# Mutating an antibody Fv against a cyanobacterial DUF433 domain-containing protein

Target sequence: MRTKLHARTIQKTPGVCGGQARIRNTRIPVWTLVSFHQQGADSTELLRNYPSLIPADLDAAWAYYQENQTEIDQIIQDDLAHG

Starting Fv, numbered sequentially along each chain: VH: QVQLQQSGAELARPGASVKLSCKASGYTFTSSLMQWLKQRPGQGLEWIGAINPKTGNTKFTQKFKDKATLTADKSSTTAYMQLSSLASEDSAVYYCARFGFRNFSMDYWGQGTTLTVSS VL: QAVVTQESALTTSPGETVTLTCRSSTGAETLADLANWVQEKPDHLFTGLIGGTSNRVPGVPARFSGSLIGDKAALIITGAQTEDEAIYFCALLFGLYSVFGGGTKLTVL

Predicted structure:
């Protein structure tokens, strides 16, 4: 049984963030959080610089990444190629 | 006090390579990204790329992917950018700038290194 | 590829509040939450002002603030001073790479 909390915390909406997975109704993509985290930004730093987020939002982003690594890794790789 | 000290002005011929340096002090070198930027006269700033000094991981814009190489030496706390196959459009002032995760900011900048490529 | 747009020039007077804006060509779909503002003074003197859209770099005067206004990032100078005459660059973060705007020349008369 999928929890409704996870379905509502991570959304894909056509026309918002390019349709990419995002936190709730924010314009904050999961891939961006993952990318900064992989470079060394910790949760305190992420929450400071994304003030609309709460700790549970980061937990949801990490859980989403664990279940969808290929999707998120490809977006991060495509970002580097389009730079 | 954070300081980024860049190497001195460079004069190069077309087709040559140059290696620019950025000596960092006053912070933990491996705790931040180092970014590199280009400014030509009368033009704005172009972001070239970044290096993570802890891992050596690099990122570039497409324009600079085959032009620039970024490295970092942890023991000397110095970041380097090598520019290859120099041409007249590479004449510019080049900056290093720290990207810190506390404020997600380009907070401290080097003084710039002027590169002149002349035939 | 995103294009970052800033006003080319603005004029203000000492004591006035002035707002500089920064927007992405990709519109509301890619509202940048991590705008950076950087000041260039004569002789290529660059100083970071704001990161994370609203986080003032330590030592930057309190008259500088950053926020989102609609689909734009904004740098607000509350009570502009003559030394604030400078070029102000916005950079919008797209993941780890940054796209700079063309810069806004602020004149303080």
């Amino acid at each position: 049984m999928r929890t409704k909390l996870h379905a509502r915390t991570i959304q894909k909406t056509p026309g918002v963030c390019g349709g990419q997975a995002r936190i709730r109704n924010t314009r904050i993509p999961v891939w961006t959080l993952v990318s900064f985290h992989q470079q060394g930004a910790d949760s305190t730093e992420l929450l400071r610089n994304y003030p609309s987020l709460i700790p549970a939002d980061l937990d949801a982003a990490w859980a989403y990444y664990q279940e969808n690594q290929t999707e998120i890794d490809q977006i991060i790789q495509d970002d580097l190629a389009h730079g | 006090q954070v300081q980024l000290q860049q190497s001195g002005a460079e004069l190069a011929r077309p087709g040559a390579s140059v290696k620019l340096s950025c000596k960092a002090s006053g912070y933990t070198f491996t705790s931040s990204l180092m970014q590199w930027l280009k400014q030509r006269p009368g033009q704005g700033l172009e972001w070239i790329g970044a290096i993570n000094p802890k891992t050596g991981n690099t990122k570039f814009t497409q324009k600079f992917k085959d032009k620039a190489t970024l490295t970092a030496d942890k023991s000397s706390t110095t970041a380097y950018m090598q520019l290859s196959s120099l041409a007249s459009e590479d004449s510019a002032v080049y900056y290093c700038a720290r990207f810190g995760f506390r404020n997600f900011s380009m907070d401290y900048w080097g003084q710039g290194t002027t590169l002149t490529v002349s035939s | 590829q995103a294009v970052v747009t800033q006003e080319s020039a603005l004029t203000t007077s000492p004591g006035e509040t002035v707002t500089l804006t920064c927007r992405s060509s990709t519109g509301a779909e890619t509202l940048a939450d991590l705008a950076n503002w950087v000041q260039e003074k004569p002789d290529h003197l660059f100083t970071g002002l704001i990161g994370g859209t609203s986080n003032r770099v330590p030592g930057v005067p309190a008259r500088f603030s950053g926020s989102l206004i609609g689909d734009k990032a904004a740098l607000i100078i509350t009570g502009a001073q003559t030394e604030d005459e400078a070029i102000y660059f916005c950079a919008l973060l797209f993941g780890l790479y940054s796209v700079f705007g063309g810069g806004t020349k602020l004149t303080v008369l």

All structures and binding outcomes here are computational estimates, and none has been measured.

## 1. Light E29I

Light Glu29 grazes target Gly15, Cys17 and Arg27. If built, would the E29I mutant bind better than the starting design?

Prediction: Probably not; it would fall short. Ile29 makes no steady contact, and heavy Phe104 loses its packing on target Ala41. An acidic side chain may suit the neighborhood of Arg27 better than a hydrophobic one.

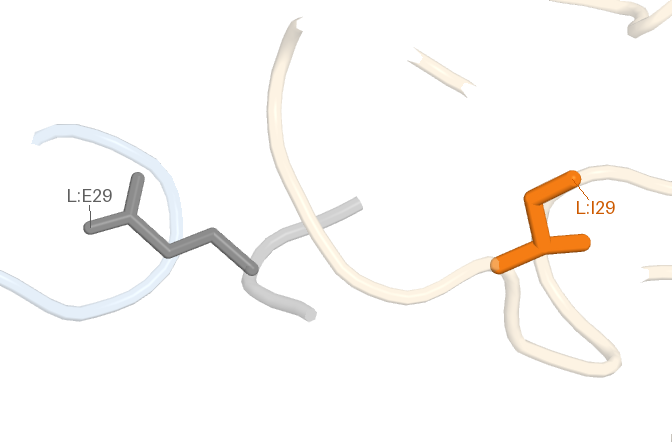
Light E29I, with the old binder overlaid on the new pose, the old side chain gray and the new orange; target residues, blue in other close-ups, are too distant to draw. These views use one predicted model apiece and draw its polar contacts as dashes; the text follows the consensus of the predictions, so the two can differ.

## 2. Light Y97F

Light Tyr97 packs against target Asp79 and Gly83. Could Y97F give a tighter hold?

Prediction: No, the hold stays similar. Phe97 only brushes Asp79, while light Gln1 gains a backbone hydrogen bond to Gly83. The hydroxyl seems dispensable, but without a gain, the starting design stays.

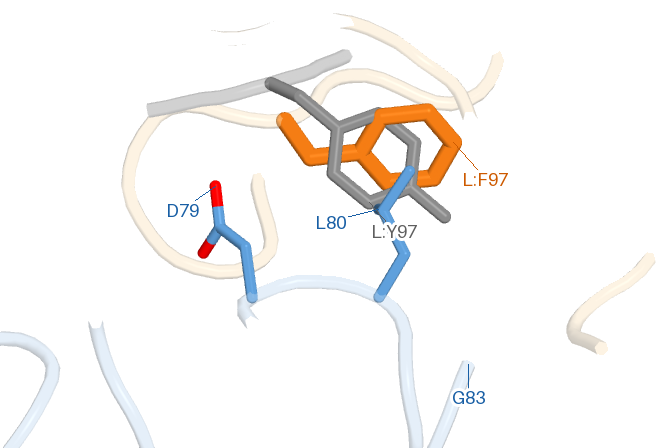
Light Y97F with target Asp79, Leu80 and Gly83.

## 3. Light S54K and N55H

Light Ser54 has no steady contact, and light Asn55 hydrogen-bonds to target Asn49. Is this pair positive, negative or null for affinity?

Prediction: Positive, most likely. His55 packs on target Arg48 and hydrogen-bonds to its side chain and backbone, while Lys54 grazes target Pro51. Light Tyr97 also picks up target His82. The histidine's polar ring is a plausible cause, though neither mutation is tested alone. This mutant becomes the best design so far.

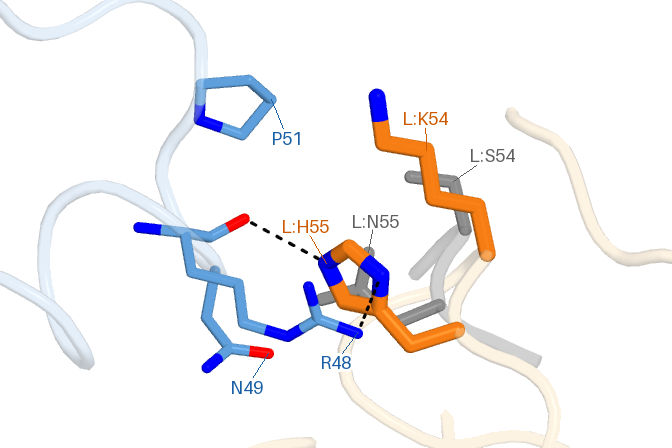
Light S54K and N55H with target Arg48, Asn49 and Pro51.

## 4. Heavy L33I

Heavy Leu33 lightly touches target Gln39. Is binding diminished in the L33I mutant?

Prediction: Yes, diminished. Ile33 touches Gln39 just as lightly. Elsewhere, packing on target His82 disappears while packing on Glu45 and Arg27 appears. These contacts offer no clear explanation.

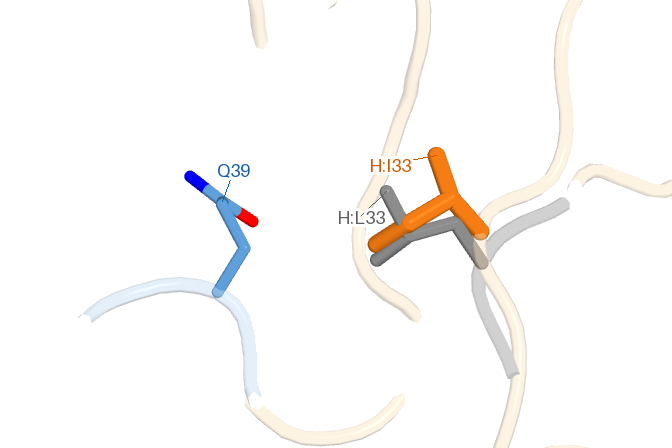
Heavy L33I with target Gln39.

## 5. Light T30Q

Light Thr30 skims target Arg27. After T30Q, how well does the Fv bind?

Prediction: Probably about as well as the best design so far. The longer Gln30 reaches target Pro29 and packs there, but this peripheral contact seems to add little. Thr30 stays.

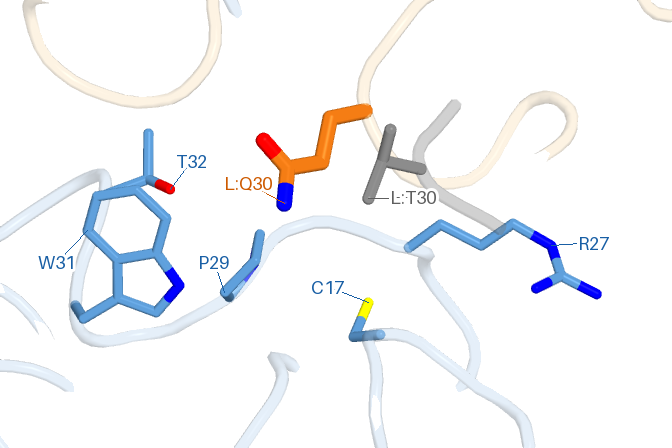
Light T30Q with target Cys17, Arg27, Pro29, Trp31 and Thr32.

## 6. Light G52Y and L96Y

Light Gly52 grazes target Asn49, and light Leu96 packs on target Phe36 and Gln39. Would a mutant with G52Y and L96Y outbind the best design so far?

Prediction: Probably not; it would fall far short. Tyr52 brushes Phe36, Tyr96 packs only on Gln39, and the pose shifts. Despite some new contacts, heavy Asn52 and light His55 lose their side-chain hydrogen bonds to target Gln39 and Arg48, respectively. Either ring, or both, may be too bulky.

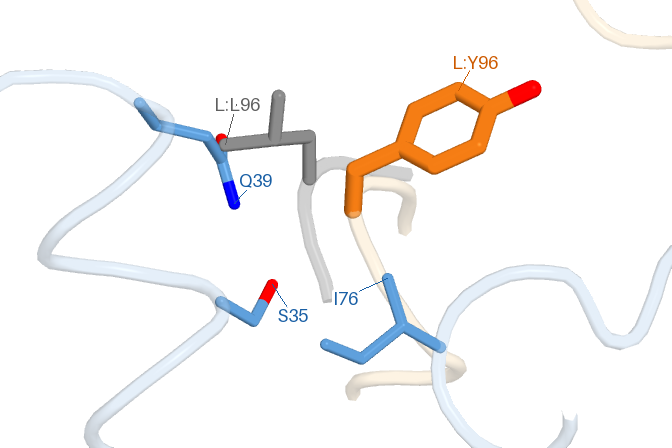
Light L96Y with target Ser35, Gln39 and Ile76, the old binder overlaid on the new pose.

## 7. Light H55D and G95V

Light His55 packs on and hydrogen-bonds to target Arg48, while light Gly95 skims target Trp31, Thr32 and Phe36. Could H55D with G95V tighten the hold?

Prediction: No, a much looser hold. Asp55 forms a salt bridge with Arg48, Val95 packs on target Ser35 and Phe36, and heavy Lys59 gains a salt bridge to target Asp79. However, heavy Arg102 stops packing on Arg48, heavy Asn103 loses its hydrogen bond there, and light Leu96 leaves Phe36. The new contacts may come at the expense of better ones; either mutation could be responsible.

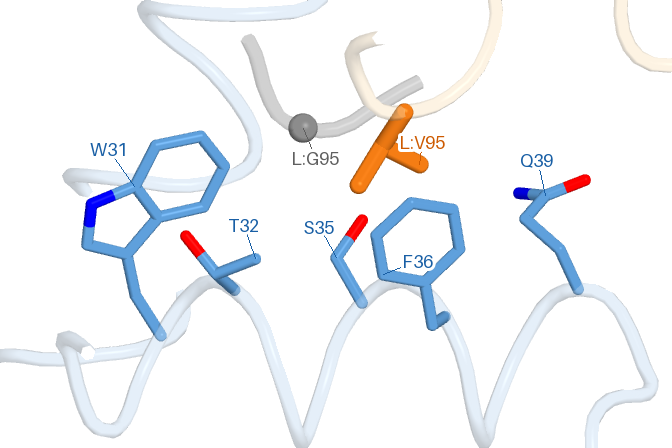
Light G95V with target Trp31, Thr32, Ser35, Phe36 and Gln39.

## 8. Heavy F104I

Heavy Phe104 packs among target Phe36, Ala41 and Asn49. Is F104I positive, negative or null for affinity?

Prediction: Strongly negative, most likely. Ile104 keeps Phe36 and Asn49 but loses Ala41. A smaller, branched side chain probably cannot fill this space as the flat ring does.

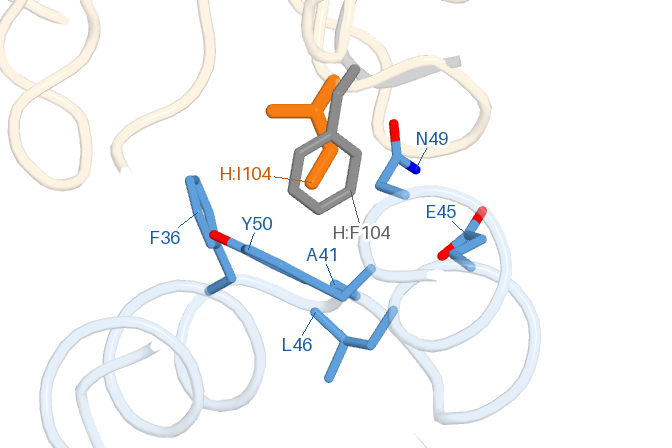
Heavy F104I with target Phe36, Ala41, Glu45, Leu46, Asn49 and Tyr50.

## 9. Heavy F99S and light L93T

Heavy Phe99 packs on target Phe36, which light Leu93 also grazes. Do F99S and L93T together diminish binding?

Prediction: Yes, severely. No reliable pose emerges, so new contacts cannot be assigned. Both mutations put small polar side chains in place of hydrophobic ones, which may strip away the cover around Phe36.

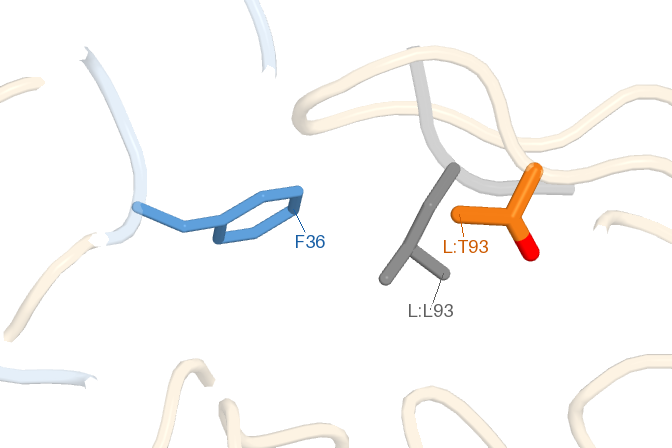
Light L93T with target Phe36.

## 10. Heavy N103Q and F104Y

Heavy Asn103 hydrogen-bonds to target Arg48, and heavy Phe104 rests on target Phe36, Ala41 and Asn49. After N103Q and F104Y, how well does the Fv bind?

Prediction: Probably far less well. Gln103 merely brushes Arg48 and Asn49, and Tyr104 trades Ala41 for target Tyr50. The pose shifts, and heavy Asn52 loses its hydrogen bonds to target Gln39. The added hydroxyl may not fit, although the longer glutamine could also contribute.

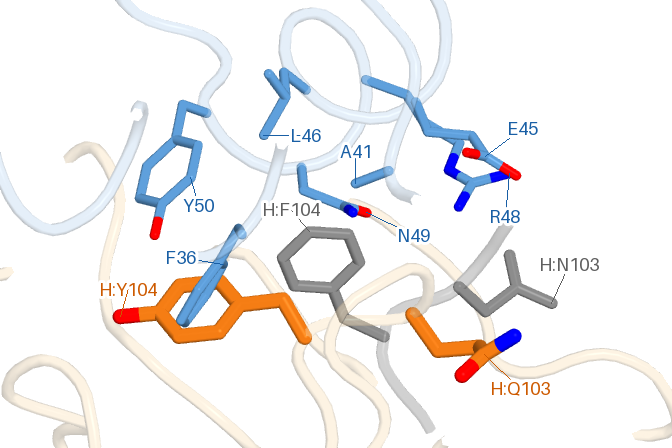
Heavy N103Q and F104Y with target Phe36, Ala41, Glu45, Leu46, Arg48, Asn49 and Tyr50.

## 11. Heavy N52S and light K54R

Heavy Asn52 hydrogen-bonds to the side chain and backbone of target Gln39, and light Lys54 grazes target Pro51. Would N52S with K54R bind better than the best design so far?

Prediction: Probably not; it would fall short. Ser52 only skims Gln39, and Arg54 lightly touches target Asn49 and Pro51. Serine may be too short to replace the amide's hydrogen bonds, though its effect is not isolated.

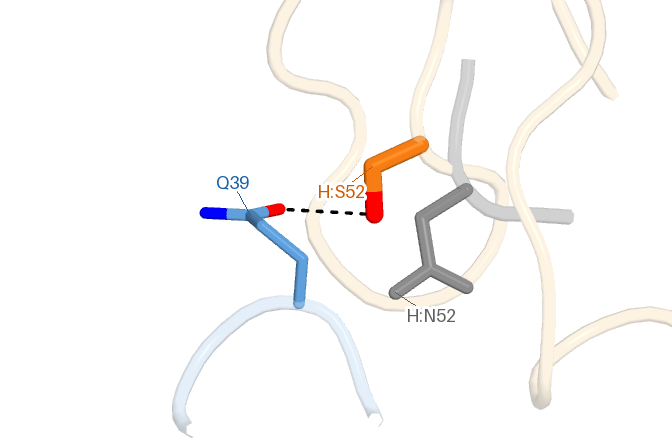
Heavy N52S with target Gln39.

## 12. Heavy R102L and light F94L

Heavy Arg102 packs on target Arg48 despite their like charges, and its backbone hydrogen-bonds to Arg48 and Asn49. Light Phe94 brushes target Trp31. Could R102L with F94L give a tighter hold?

Prediction: No, the hold stays similar. Leu102 removes the like charge while keeping the packing and hydrogen bonds, and Leu94 grazes target Trp31 and Asp79. Heavy position 102 may work mainly through its backbone. Neither mutation is kept.

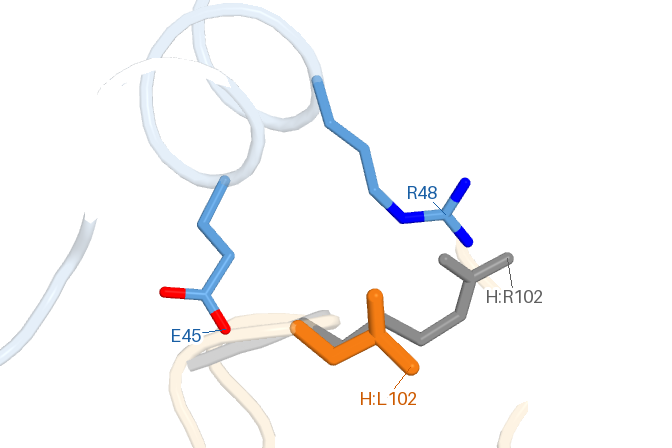
Heavy R102L with target Glu45 and Arg48.

## 13. Light L34P

Light Leu34 packs on target Asn49 and Tyr50. Is L34P positive, negative or null for affinity?

Prediction: Positive, most likely. Pro34 packs only on Tyr50. Heavy Phe104 exchanges target Ala41 for Tyr50, heavy Asn57 gains a hydrogen bond to target Gln39, and light Tyr97 leaves target His82. The compact proline may stiffen its loop or make room for Phe104. This mutant becomes the best design so far.

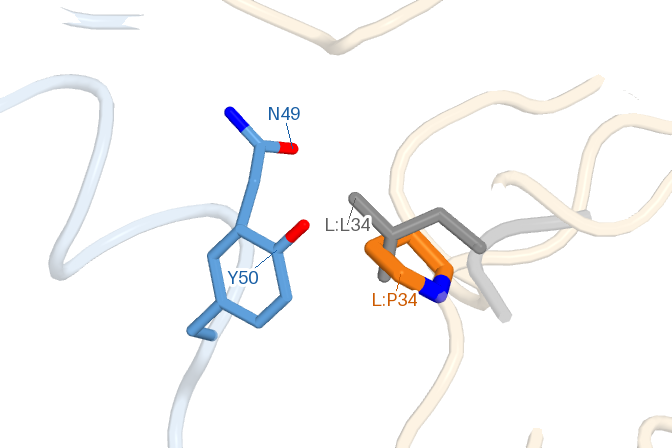
Light L34P with target Asn49 and Tyr50.

## 14. Heavy N103D

Heavy Asn103 hydrogen-bonds to target Arg48. Is binding diminished in the N103D mutant?

Prediction: No, it is about the same. Asp103 forms a salt bridge with Arg48, but the cost of shedding water from a charged group may cancel the benefit. Asn103 stays.

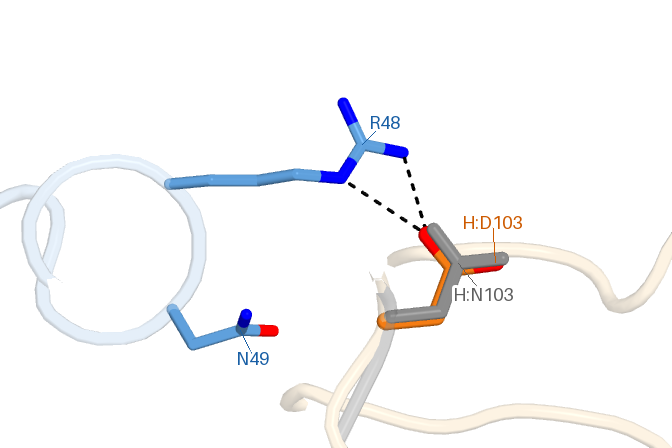
Heavy N103D with target Arg48 and Asn49.

## 15. Light D33E and L96M

Light Asp33 has no steady contact here, and light Leu96 packs on target Ser35, Phe36 and Gln39. After D33E and L96M, how well does the Fv bind?

Prediction: Probably about as well as before. Glu33 also finds no steady partner, while Met96 keeps Ser35 and Phe36 but loses Gln39. A flexible hydrophobic side chain appears adequate here. Neither mutation is kept.

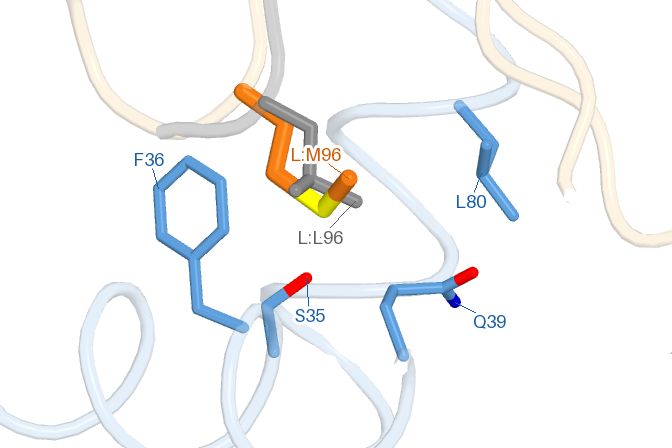
Light L96M with target Ser35, Phe36, Gln39 and Leu80.

## What this target wants

The best design overall is mutant 13, carrying light L34P, S54K and N55H. It has a confidently modelled interface and is predicted to bind better than the start.

Final sequence: VH: QVQLQQSGAELARPGASVKLSCKASGYTFTSSLMQWLKQRPGQGLEWIGAINPKTGNTKFTQKFKDKATLTADKSSTTAYMQLSSLASEDSAVYYCARFGFRNFSMDYWGQGTTLTVSS VL: QAVVTQESALTTSPGETVTLTCRSSTGAETLADPANWVQEKPDHLFTGLIGGTKHRVPGVPARFSGSLIGDKAALIITGAQTEDEAIYFCALLFGLYSVFGGGTKLTVL

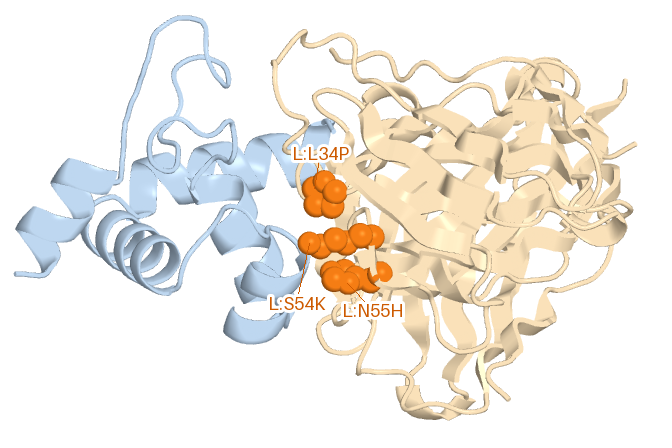
The final complex, with the target pale blue, the Fv pale orange and the mutated side chains as orange spheres.

The predictions favor hydrophobic cover for target Phe36, supplied by heavy Phe99 and Phe104 and light Leu93 and Leu96. Heavy 104 fares best as phenylalanine, while light 96 appears to accept methionine. Heavy Phe101 lies across target Gln39, Gly40, Ala41 and Glu45, and a compact proline at light 34 suits target Tyr50.

Around that core, they favor hydrogen-bonding groups: amides at heavy 52 and 57 for target Gln39, and the backbone of heavy 101 and 102 for target Asn49. Target Arg48 is well served by histidine at light 55, introduced together with Lys54, and by asparagine or aspartate at heavy 103.

The predictions argue against stripping hydrophobic side chains from around Phe36, adding tyrosines at light 52 and 96 together, or replacing light Glu29 or heavy Leu33 with isoleucine. They also caution against trading established packing and hydrogen bonds for salt bridges, since neither mutant with a new salt bridge to Arg48 improves predicted binding.